Designing a nanobody against the bacterial ribonuclease P protein component

Target sequence: MKKNGLPKNLIAKNQSNISNLFINGHRLISQSFDLLYLPDQPKLTVLFAASKHFKTHVKKNEAKRLLRELFRKNKTSIPRNLSIALIAKKQIKKQKFTRLENEFTEMVFSAFR

Starting nanobody, numbered sequentially along the chain: QVQLQESGGGTVQPGGSLKLSCSAAPEIADSVNIMGWFRQAPGQEREFVAGIVLAIGLTYYADSVKGRFTISRDNAMNAVYLQMNSVKAEDTAVYYCAAKPTYLLSRKAEAYDYWGQGTQVTVSS

Modelled complex:
């Protein structure tokens, strides 16, 4: 549990920092989600979002819950001085969780090694 | 044909208010993630005014309009709006709605894939 917790202080809340990420950040693309990141930040923060293709609040929250679980289980592989956003694509609901983990870990290794 | 449709342009007095609307045609609505407004005065290049990330409602403004203009969205209607308050003569321009499929905001017209035909805003006494 403690190893895989998602502390609330990791959740991005500062609008200026979120805006900076979406203006100046970098984009990594996968089939099931996109990752935006901005390096050289004071600490690791994360935003979870669903693309507007998710039409109901229930489906948006389900997609965001998958992203939170994905990040929670794999966050130790991510550098600490980043702002990041994970944005679920429509395809995320069609994938097994292990496939999502493979997408995430390959993306992180390619970008942050 | 028309993938973005603007409305709401017209003549307004200095210090007045005007609201522009833009709707995305069903054919592109699911593919766009950013919508925004540009403007072009005679003899000038298109200038970024405001943008919004549709999924999360994050907004961004040109310095010249901060505090006076507000961009907003209605995802159920596939629409964005530009509320123009405290308008000045230099706000006179054709206003264009623009949209792009990616999530990163840009102030560069070249980054936008879809464009409306424009709506004239004229600020005069």
């Amino acid at each position: 549990m403690k190893k895989n917790g998602l502390p609330k202080n990791l959740i991005a809340k500062n609008q200026s920092n979120i805006s900076n990420l979406f203006i100046n950040g970098h984009r990594l693309i996968s089939q099931s989600f996109d990752l935006l990141y901005l390096p050289d930040q004071p600490k690791l923060t994360v935003l979870f979002a669903a693309s507007k293709h998710f039409k109901t609040h229930v489906k948006k929250n389900e997609a965001k819950r998958l992203l939170r679980e994905l990040f929670r289980k794999n966050k130790t592989s991510i550098p600490r001085n980043l702002s990041i956003a994970l944005i679920a694509k429509k395809q995320i609901k069609k994938q097994k969780f292990t496939r999502l983990e493979n997408e995430f870990t390959e993306m992180v290794f390619s970008a942050f090694r | 044909q028309v993938q973005l449709q603007e409305s709401g342009g017209g003549t307004v007095q200095p210090g007045g208010s005007l609201k522009l609307s833009c709707s995305a045609a069903p054919e592109i609505a699911d593919s766009v993630n950013i919508m925004g407004w540009f403007r072009q005065a005679p003899g000038q290049e298109r200038e970024f005014v405001a943008g919004i990330v549709l999924a999360i409602g994050l907004t961004y403004y040109a310095d010249s309009v901060k505090g006076r203009f507000t961009i907003s969205r209605d995802n159920a209607m596939n629409a964005v709006y530009l509320q123009m308050n405290s308008v000045k003569a230099e706000d006179t321009a054709v206003y264009y709605c623009a949209a792009k499929p990616t999530y990163l905001l840009s102030r560069k017209a070249e980054a936008y894939d879809y464009w409306g035909q424009g709506t004239q805003v004229t600020v005069s006494s």

All structures and binding effects here are computed, and none has been checked by experiment.

Problem: The binder's Tyr103, in CDR3, rests against target Phe22, Leu36 and Ile87. What does changing Tyr103 to Leu do?

Solution: It is predicted to diminish binding, so the starting sequence remains the working design. Leucine keeps target Ile87 but trades Phe22 and Leu36 for the charged Arg27 and Asp34, probably poorer partners for a hydrocarbon side chain.

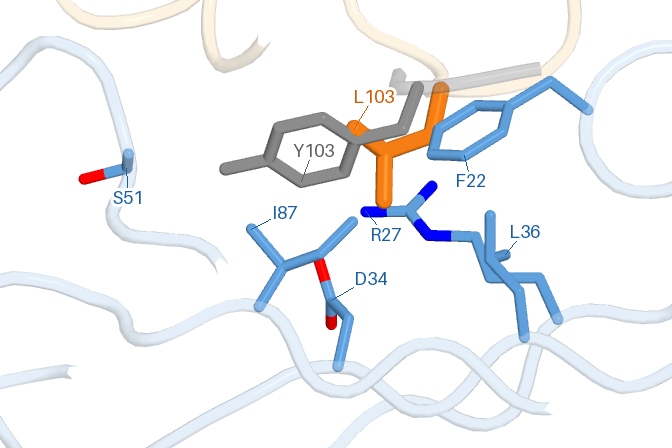
Tyr103 to Leu, with the old side chain gray, the new one orange, and target residues including Phe22, Leu36 and Ile87 blue. Each close-up shows one of several predicted models, with close polar atoms joined by dashes; the text counts only contacts that most of the models share.

Problem: In CDR2, the binder's Ala55 touches target Ser51. How does Ala55 to Pro fare?

Solution: Predicted affinity increases, and Pro55 joins the working design. Proline lies against target Lys52, which gains hydrogen bonds to the backbones of binder Val32 and Met77, while binder Asp30 forms a salt bridge with target Lys55. The rigid ring may settle the binder against this target loop.

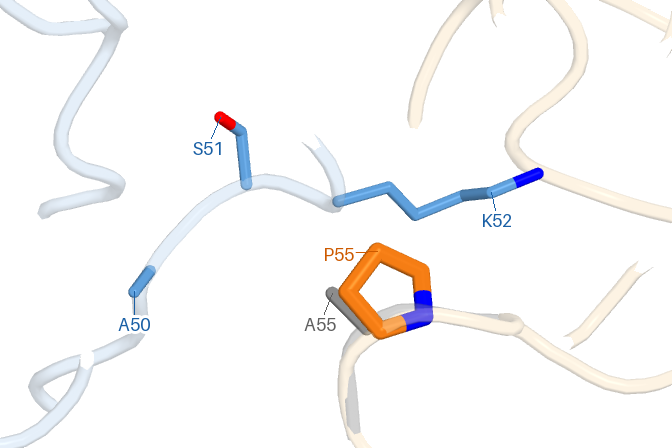
Ala55 to Pro beside target Ala50, Ser51 and Lys52.

Problem: The binder's Leu105, in CDR3, shares a backbone-to-backbone hydrogen bond with target Phe22. What follows from Leu105 to Lys?

Solution: The mutant is far less likely to bind, by the model, and has no reliable placement on the target. Lysine offers the same backbone, so the trouble may be its charge near a hydrophobic helix face.

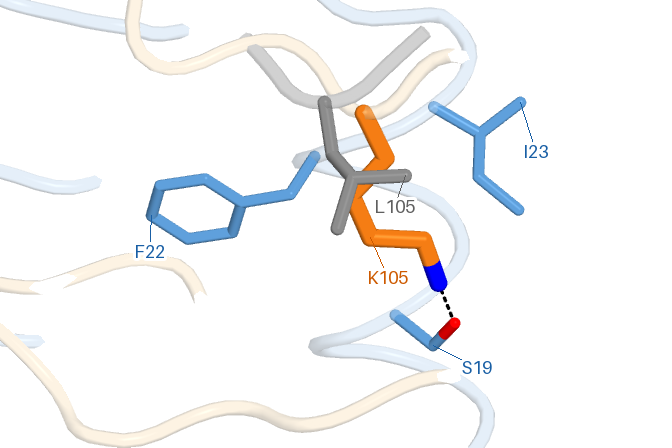
Leu105 to Lys near target Ser19, Phe22 and Ile23.

Problem: The binder's Thr102, in CDR3, only grazes target Arg27. What happens with Thr102 to Ile?

Solution: Predicted affinity decreases. Isoleucine makes fuller contact with the arginine, but removing a hydroxyl beside a charged group may cost more than that contact returns.

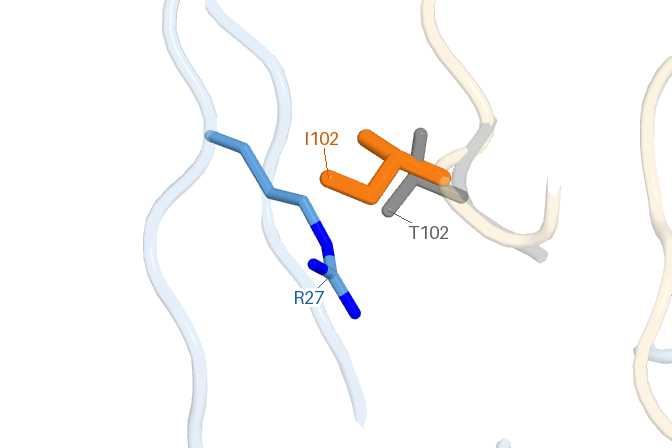
Thr102 to Ile beside target Arg27.

Problem: The binder's Tyr60, in CDR2, leans on target Ile23. How does Tyr60 to Arg compare?

Solution: It is predicted to bind more weakly. Arginine still reaches Ile23, and some contacts appear elsewhere, but binder Leu104 loses target His26. An aromatic ring probably covers the nonpolar isoleucine better than a flexible, charged chain.

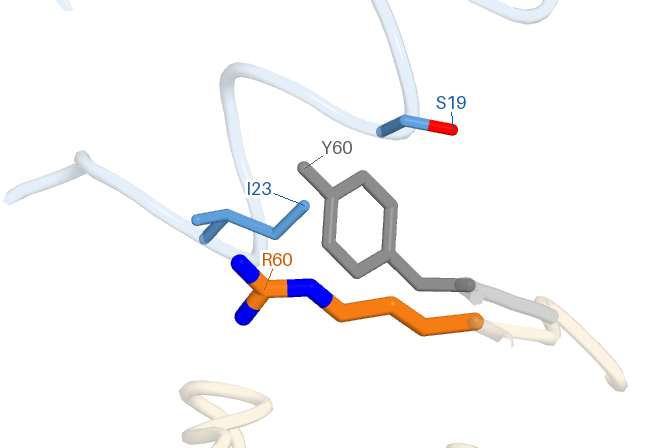
Tyr60 to Arg with target Ser19 and Ile23.

Problem: In the working design, binder Tyr103 sits against target Ile87. What comes of Tyr103 to Arg?

Solution: Predicted affinity decreases sharply. No dependable bound arrangement emerges, though a positive charge plausibly suits the isoleucine's surroundings poorly.

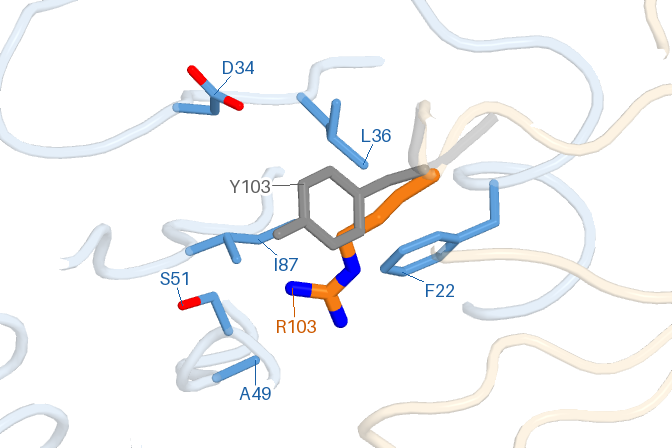
Tyr103 to Arg, overlaid on the earlier design's pose, with target Phe22, Leu36 and Ile87.

Problem: The binder's Ile56, in CDR2, contacts target Phe22. What is the effect of Ile56 to Leu?

Solution: The change is predicted to diminish binding greatly. Yet leucine keeps Phe22 and adds target Leu47 and Ala49, and binder Tyr103 also reaches Phe22. The contacts do not explain this result.

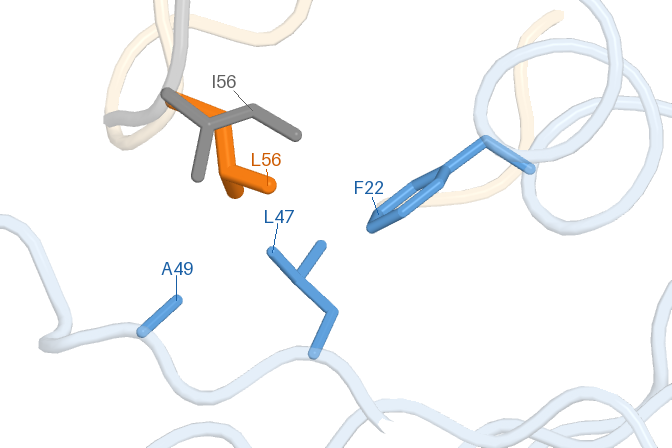
Ile56 to Leu among target Phe22, Leu47 and Ala49.

Problem: Binder Leu54, in CDR2, brushes target Lys52, while binder Leu104, in CDR3, nestles among target Phe22, Gly25, His26 and Leu36. What do Leu54 to Ala and Leu104 to Phe do together?

Solution: The modelled interface deteriorates. Ala54 lies against Lys52, and Phe104 adds target Arg27 to leucine's partners, but binder Met77 loses its hydrogen bond to Lys52. The larger ring may shift the fit, although neither change can be blamed alone.

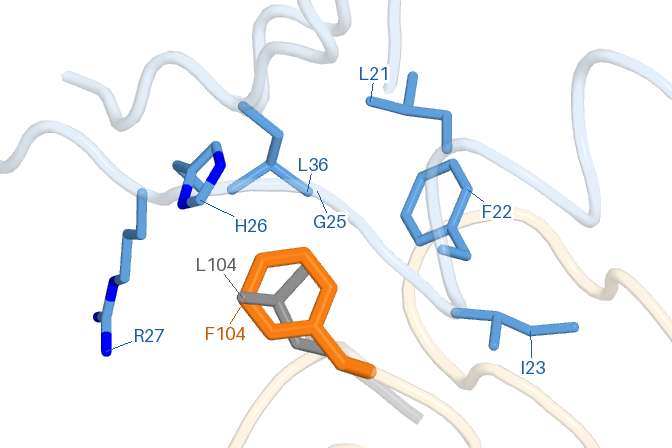
Leu104 to Phe with target Phe22, Gly25, His26, Arg27 and Leu36.

Problem: Binder Leu105 bonds through its backbone to target Phe22. Where does Leu105 to Glu lead?

Solution: The mutant is predicted to bind much more weakly. As with lysine, the model cannot place it confidently, suggesting that either charge is unwelcome here.

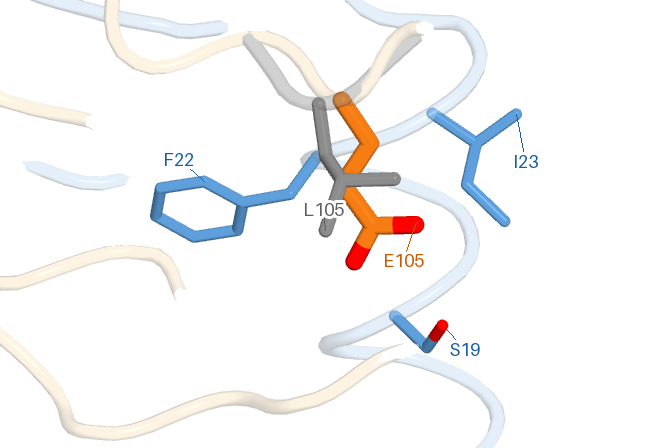
Leu105 to Glu near target Ser19, Phe22 and Ile23.

Problem: The binder's Val53, in CDR2, also touches target Phe22. What about Val53 to Lys?

Solution: Binding becomes far less likely, by the model. The complex is uncertain, but a long, charged chain probably cannot replace a compact hydrophobic one against the ring.

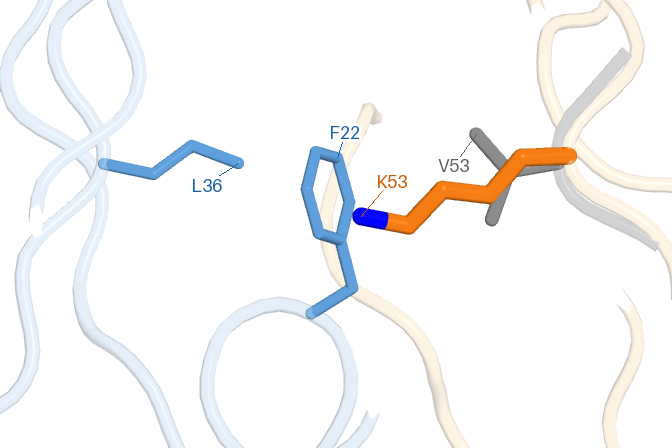
Val53 to Lys, overlaid on the earlier design's pose, with target Phe22 and Leu36.

Problem: Given the backbone bond between binder Leu105 and target Phe22, how does Leu105 to Ile turn out?

Solution: The modelled interface deteriorates markedly. The bond survives and isoleucine touches target Phe22 and Ile23, but binder Tyr60 loses Ile23 and binder Leu104 loses target Gly25 and His26. Branching next to the backbone may displace these neighbours.

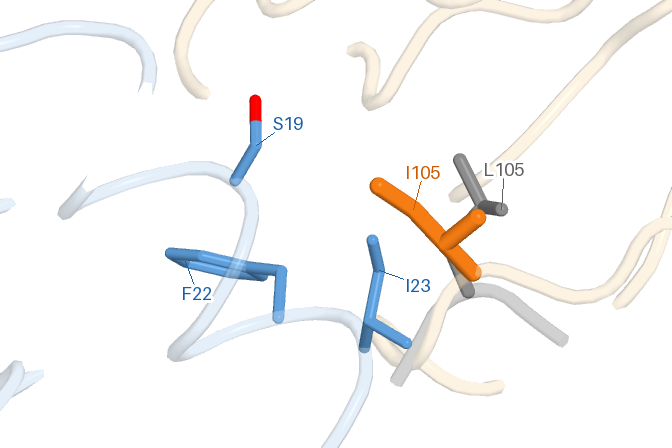
Leu105 to Ile beside target Ser19, Phe22 and Ile23.

Problem: Binder Leu104 meets target Phe22, Gly25, His26 and Leu36. What results from Leu104 to Ala?

Solution: Predicted affinity decreases steeply, and no convincing complex forms. A methyl group is probably too small to fill leucine's space.

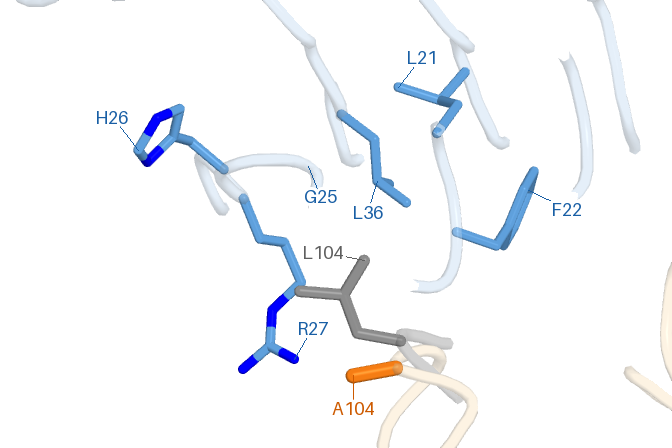
Leu104 to Ala among target Phe22, Gly25, His26 and Leu36.

Problem: The binder's Asn33, in CDR1, makes only glancing contact with target Lys52. What does Asn33 to Thr do?

Solution: The mutant is much less likely to bind, by the model, which finds no trustworthy placement. So light a contact does not explain the loss; asparagine may instead support the binder's loop shape.

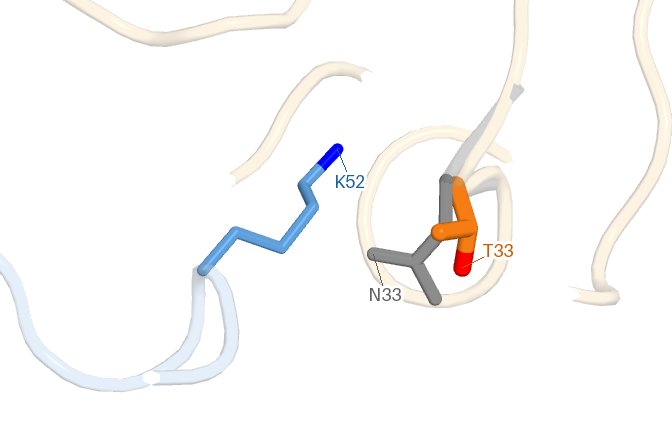
Asn33 to Thr near target Lys52.

Problem: Binder Thr102 still lies just within reach of target Arg27. How does Thr102 to Asp fare?

Solution: It is predicted to boost binding, and Asp102 joins Pro55 in the working design. Aspartate forms a salt bridge with Arg27, and binder Tyr103 gains target Arg27 and Leu36, although binder Asp30 loses its bridge to target Lys55. Compared with isoleucine, this suggests that matching the arginine's charge matters more than covering it.

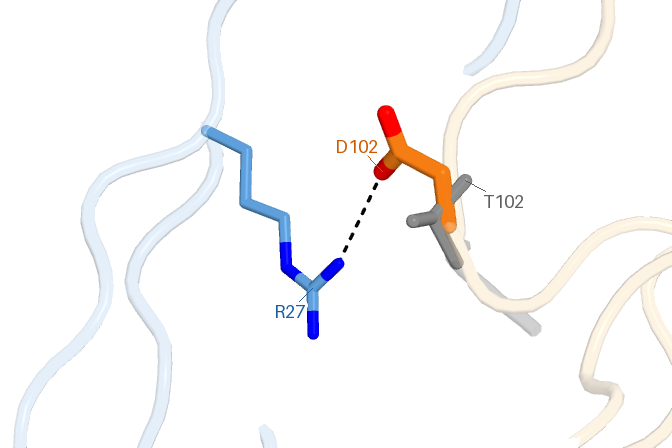
Thr102 to Asp beside target Arg27.

Problem: Binder Leu104 remains against target Phe22, Gly25, His26 and Leu36. What happens with Leu104 to Ser?

Solution: Much weaker binding is predicted. Serine only skims target Phe22 and Arg27, binder Pro55 loses target Lys52, and binder Tyr103 trades Arg27 for Phe22. Like alanine, serine seems to lack the necessary nonpolar bulk.

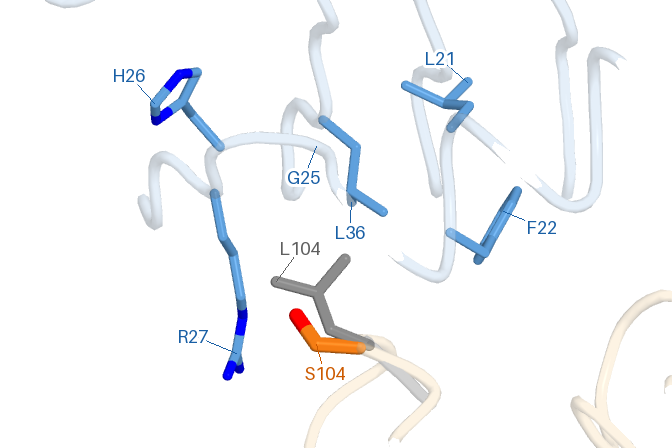
Leu104 to Ser with target Phe22, Gly25, His26, Arg27 and Leu36.

Problem: Binder Pro55 touches target Lys52, while binder Leu105 bonds to the backbone of target Phe22 and rests on Ile23. What comes of combining Pro55 to Ala with Leu105 to His?

Solution: The mutant is predicted to bind more tightly and becomes the working design, carrying Ala55, Asp102 and His105. Histidine keeps both of leucine's interactions, and alanine returns to target Ser51. Binder Asp30 gains a backbone hydrogen bond to target His53, and binder Tyr60 bonds to the backbone of target Ser19, while binder Met77 leaves Lys52. The new bonds may account for the gain, but neither change is isolated.

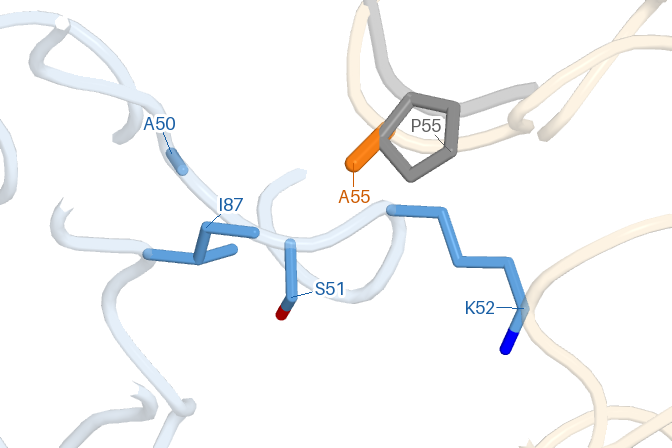
Pro55 to Ala near target Ala50, Ser51 and Lys52.

Problem: Binder Ala55 now contacts target Ser51, and binder Leu104 contacts target Phe22, Gly25 and His26. How do Ala55 to Asn and Leu104 to Pro act together?

Solution: The modelled interface deteriorates severely. Asn55 adds a hydrogen bond to the backbone of target Ala50, but Pro104 moves to target Ile23, and binder Val53 and Leu58 both lose Phe22. Proline may distort CDR3, though asparagine could also contribute.

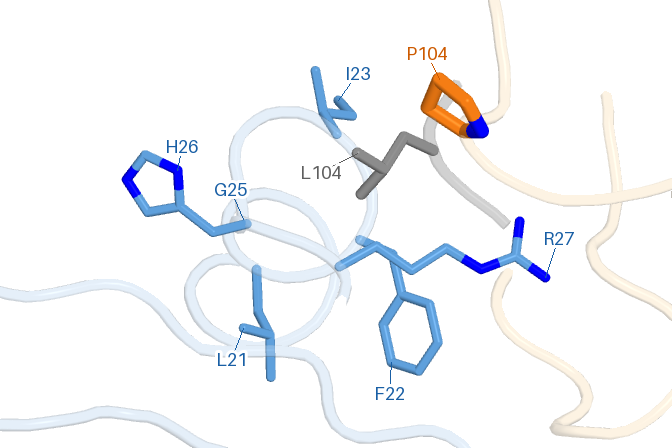
Leu104 to Pro with target Phe22, Ile23, Gly25 and His26.

Problem: Binder Asn33 now brushes target Arg27 as well as Lys52. What does Asn33 to Thr do in this setting?

Solution: Predicted affinity again decreases greatly. Threonine holds no consistent target contact, and binder Tyr103 loses target Phe22, which would fit an indirect role for asparagine in positioning the loops.

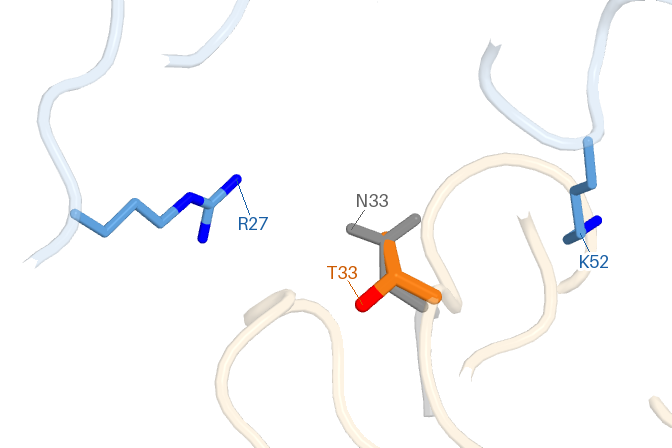
Asn33 to Thr near target Arg27 and Lys52.

Problem: Binder Tyr103 now spans target Phe22, Arg27, Asp34, Leu36 and Ile87. What follows from Tyr103 to Asn?

Solution: It is predicted to diminish binding greatly. Asparagine hydrogen-bonds to Asp34 and keeps Leu36 and Ile87, but gives up Phe22 and Arg27. Backbone bonds from binder Asp30 to target His53 and from binder Pro101 to target Arg27 also disappear. The new polar bond apparently cannot replace the ring's broad surface.

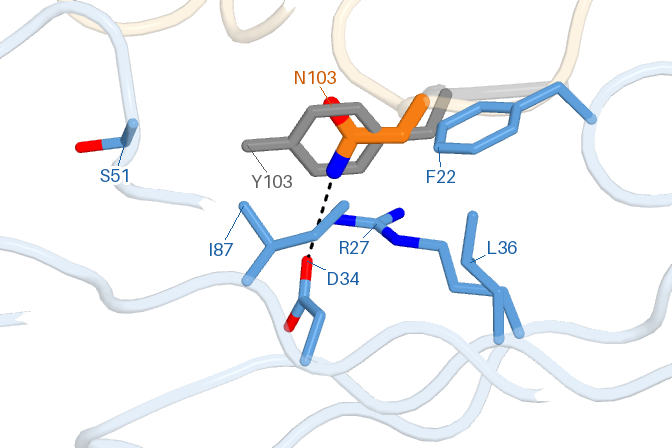
Tyr103 to Asn among target Phe22, Arg27, Asp34, Leu36 and Ile87.

The best design overall differs from the start by Thr102 to Asp and Leu105 to His. It is predicted to bind much more tightly, with a confidently modelled interface.

Final sequence: QVQLQESGGGTVQPGGSLKLSCSAAPEIADSVNIMGWFRQAPGQEREFVAGIVLAIGLTYYADSVKGRFTISRDNAMNAVYLQMNSVKAEDTAVYYCAAKPDYLHSRKAEAYDYWGQGTQVTVSS

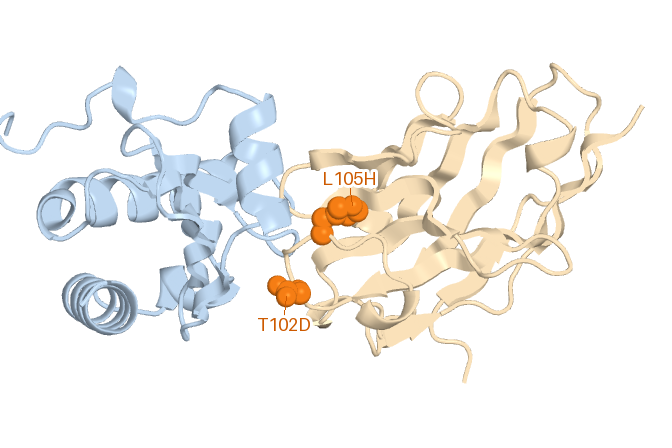
The final complex, with the target pale blue, the binder pale orange, and the binder's Asp102 and His105 side chains as orange spheres.

The predictions favor a binder that surrounds target Phe22 and its neighbours with well-fitted hydrophobic side chains. CDR2 supplies Val53, Ile56 and Leu58, with aromatic Tyr60 on target Ile23. CDR3 supplies a broad aromatic ring at 103 and leucine's bulk at 104. Binder position 105 bonds to the backbone of target Phe22 and accepts leucine or, alongside Ala55, histidine. An acidic residue at 102 suits target Arg27, while alanine or proline at 55 fits the target loop at Ser51 and Lys52.

The predictions disfavor positive charge at binder positions 53, 60 and 103, either charge or isoleucine at 105, isoleucine at 102, and smaller residues at 103 or 104. They also favor leaving the binder's Asn33 and Ile56 alone, since even conservative changes there carry a large predicted cost.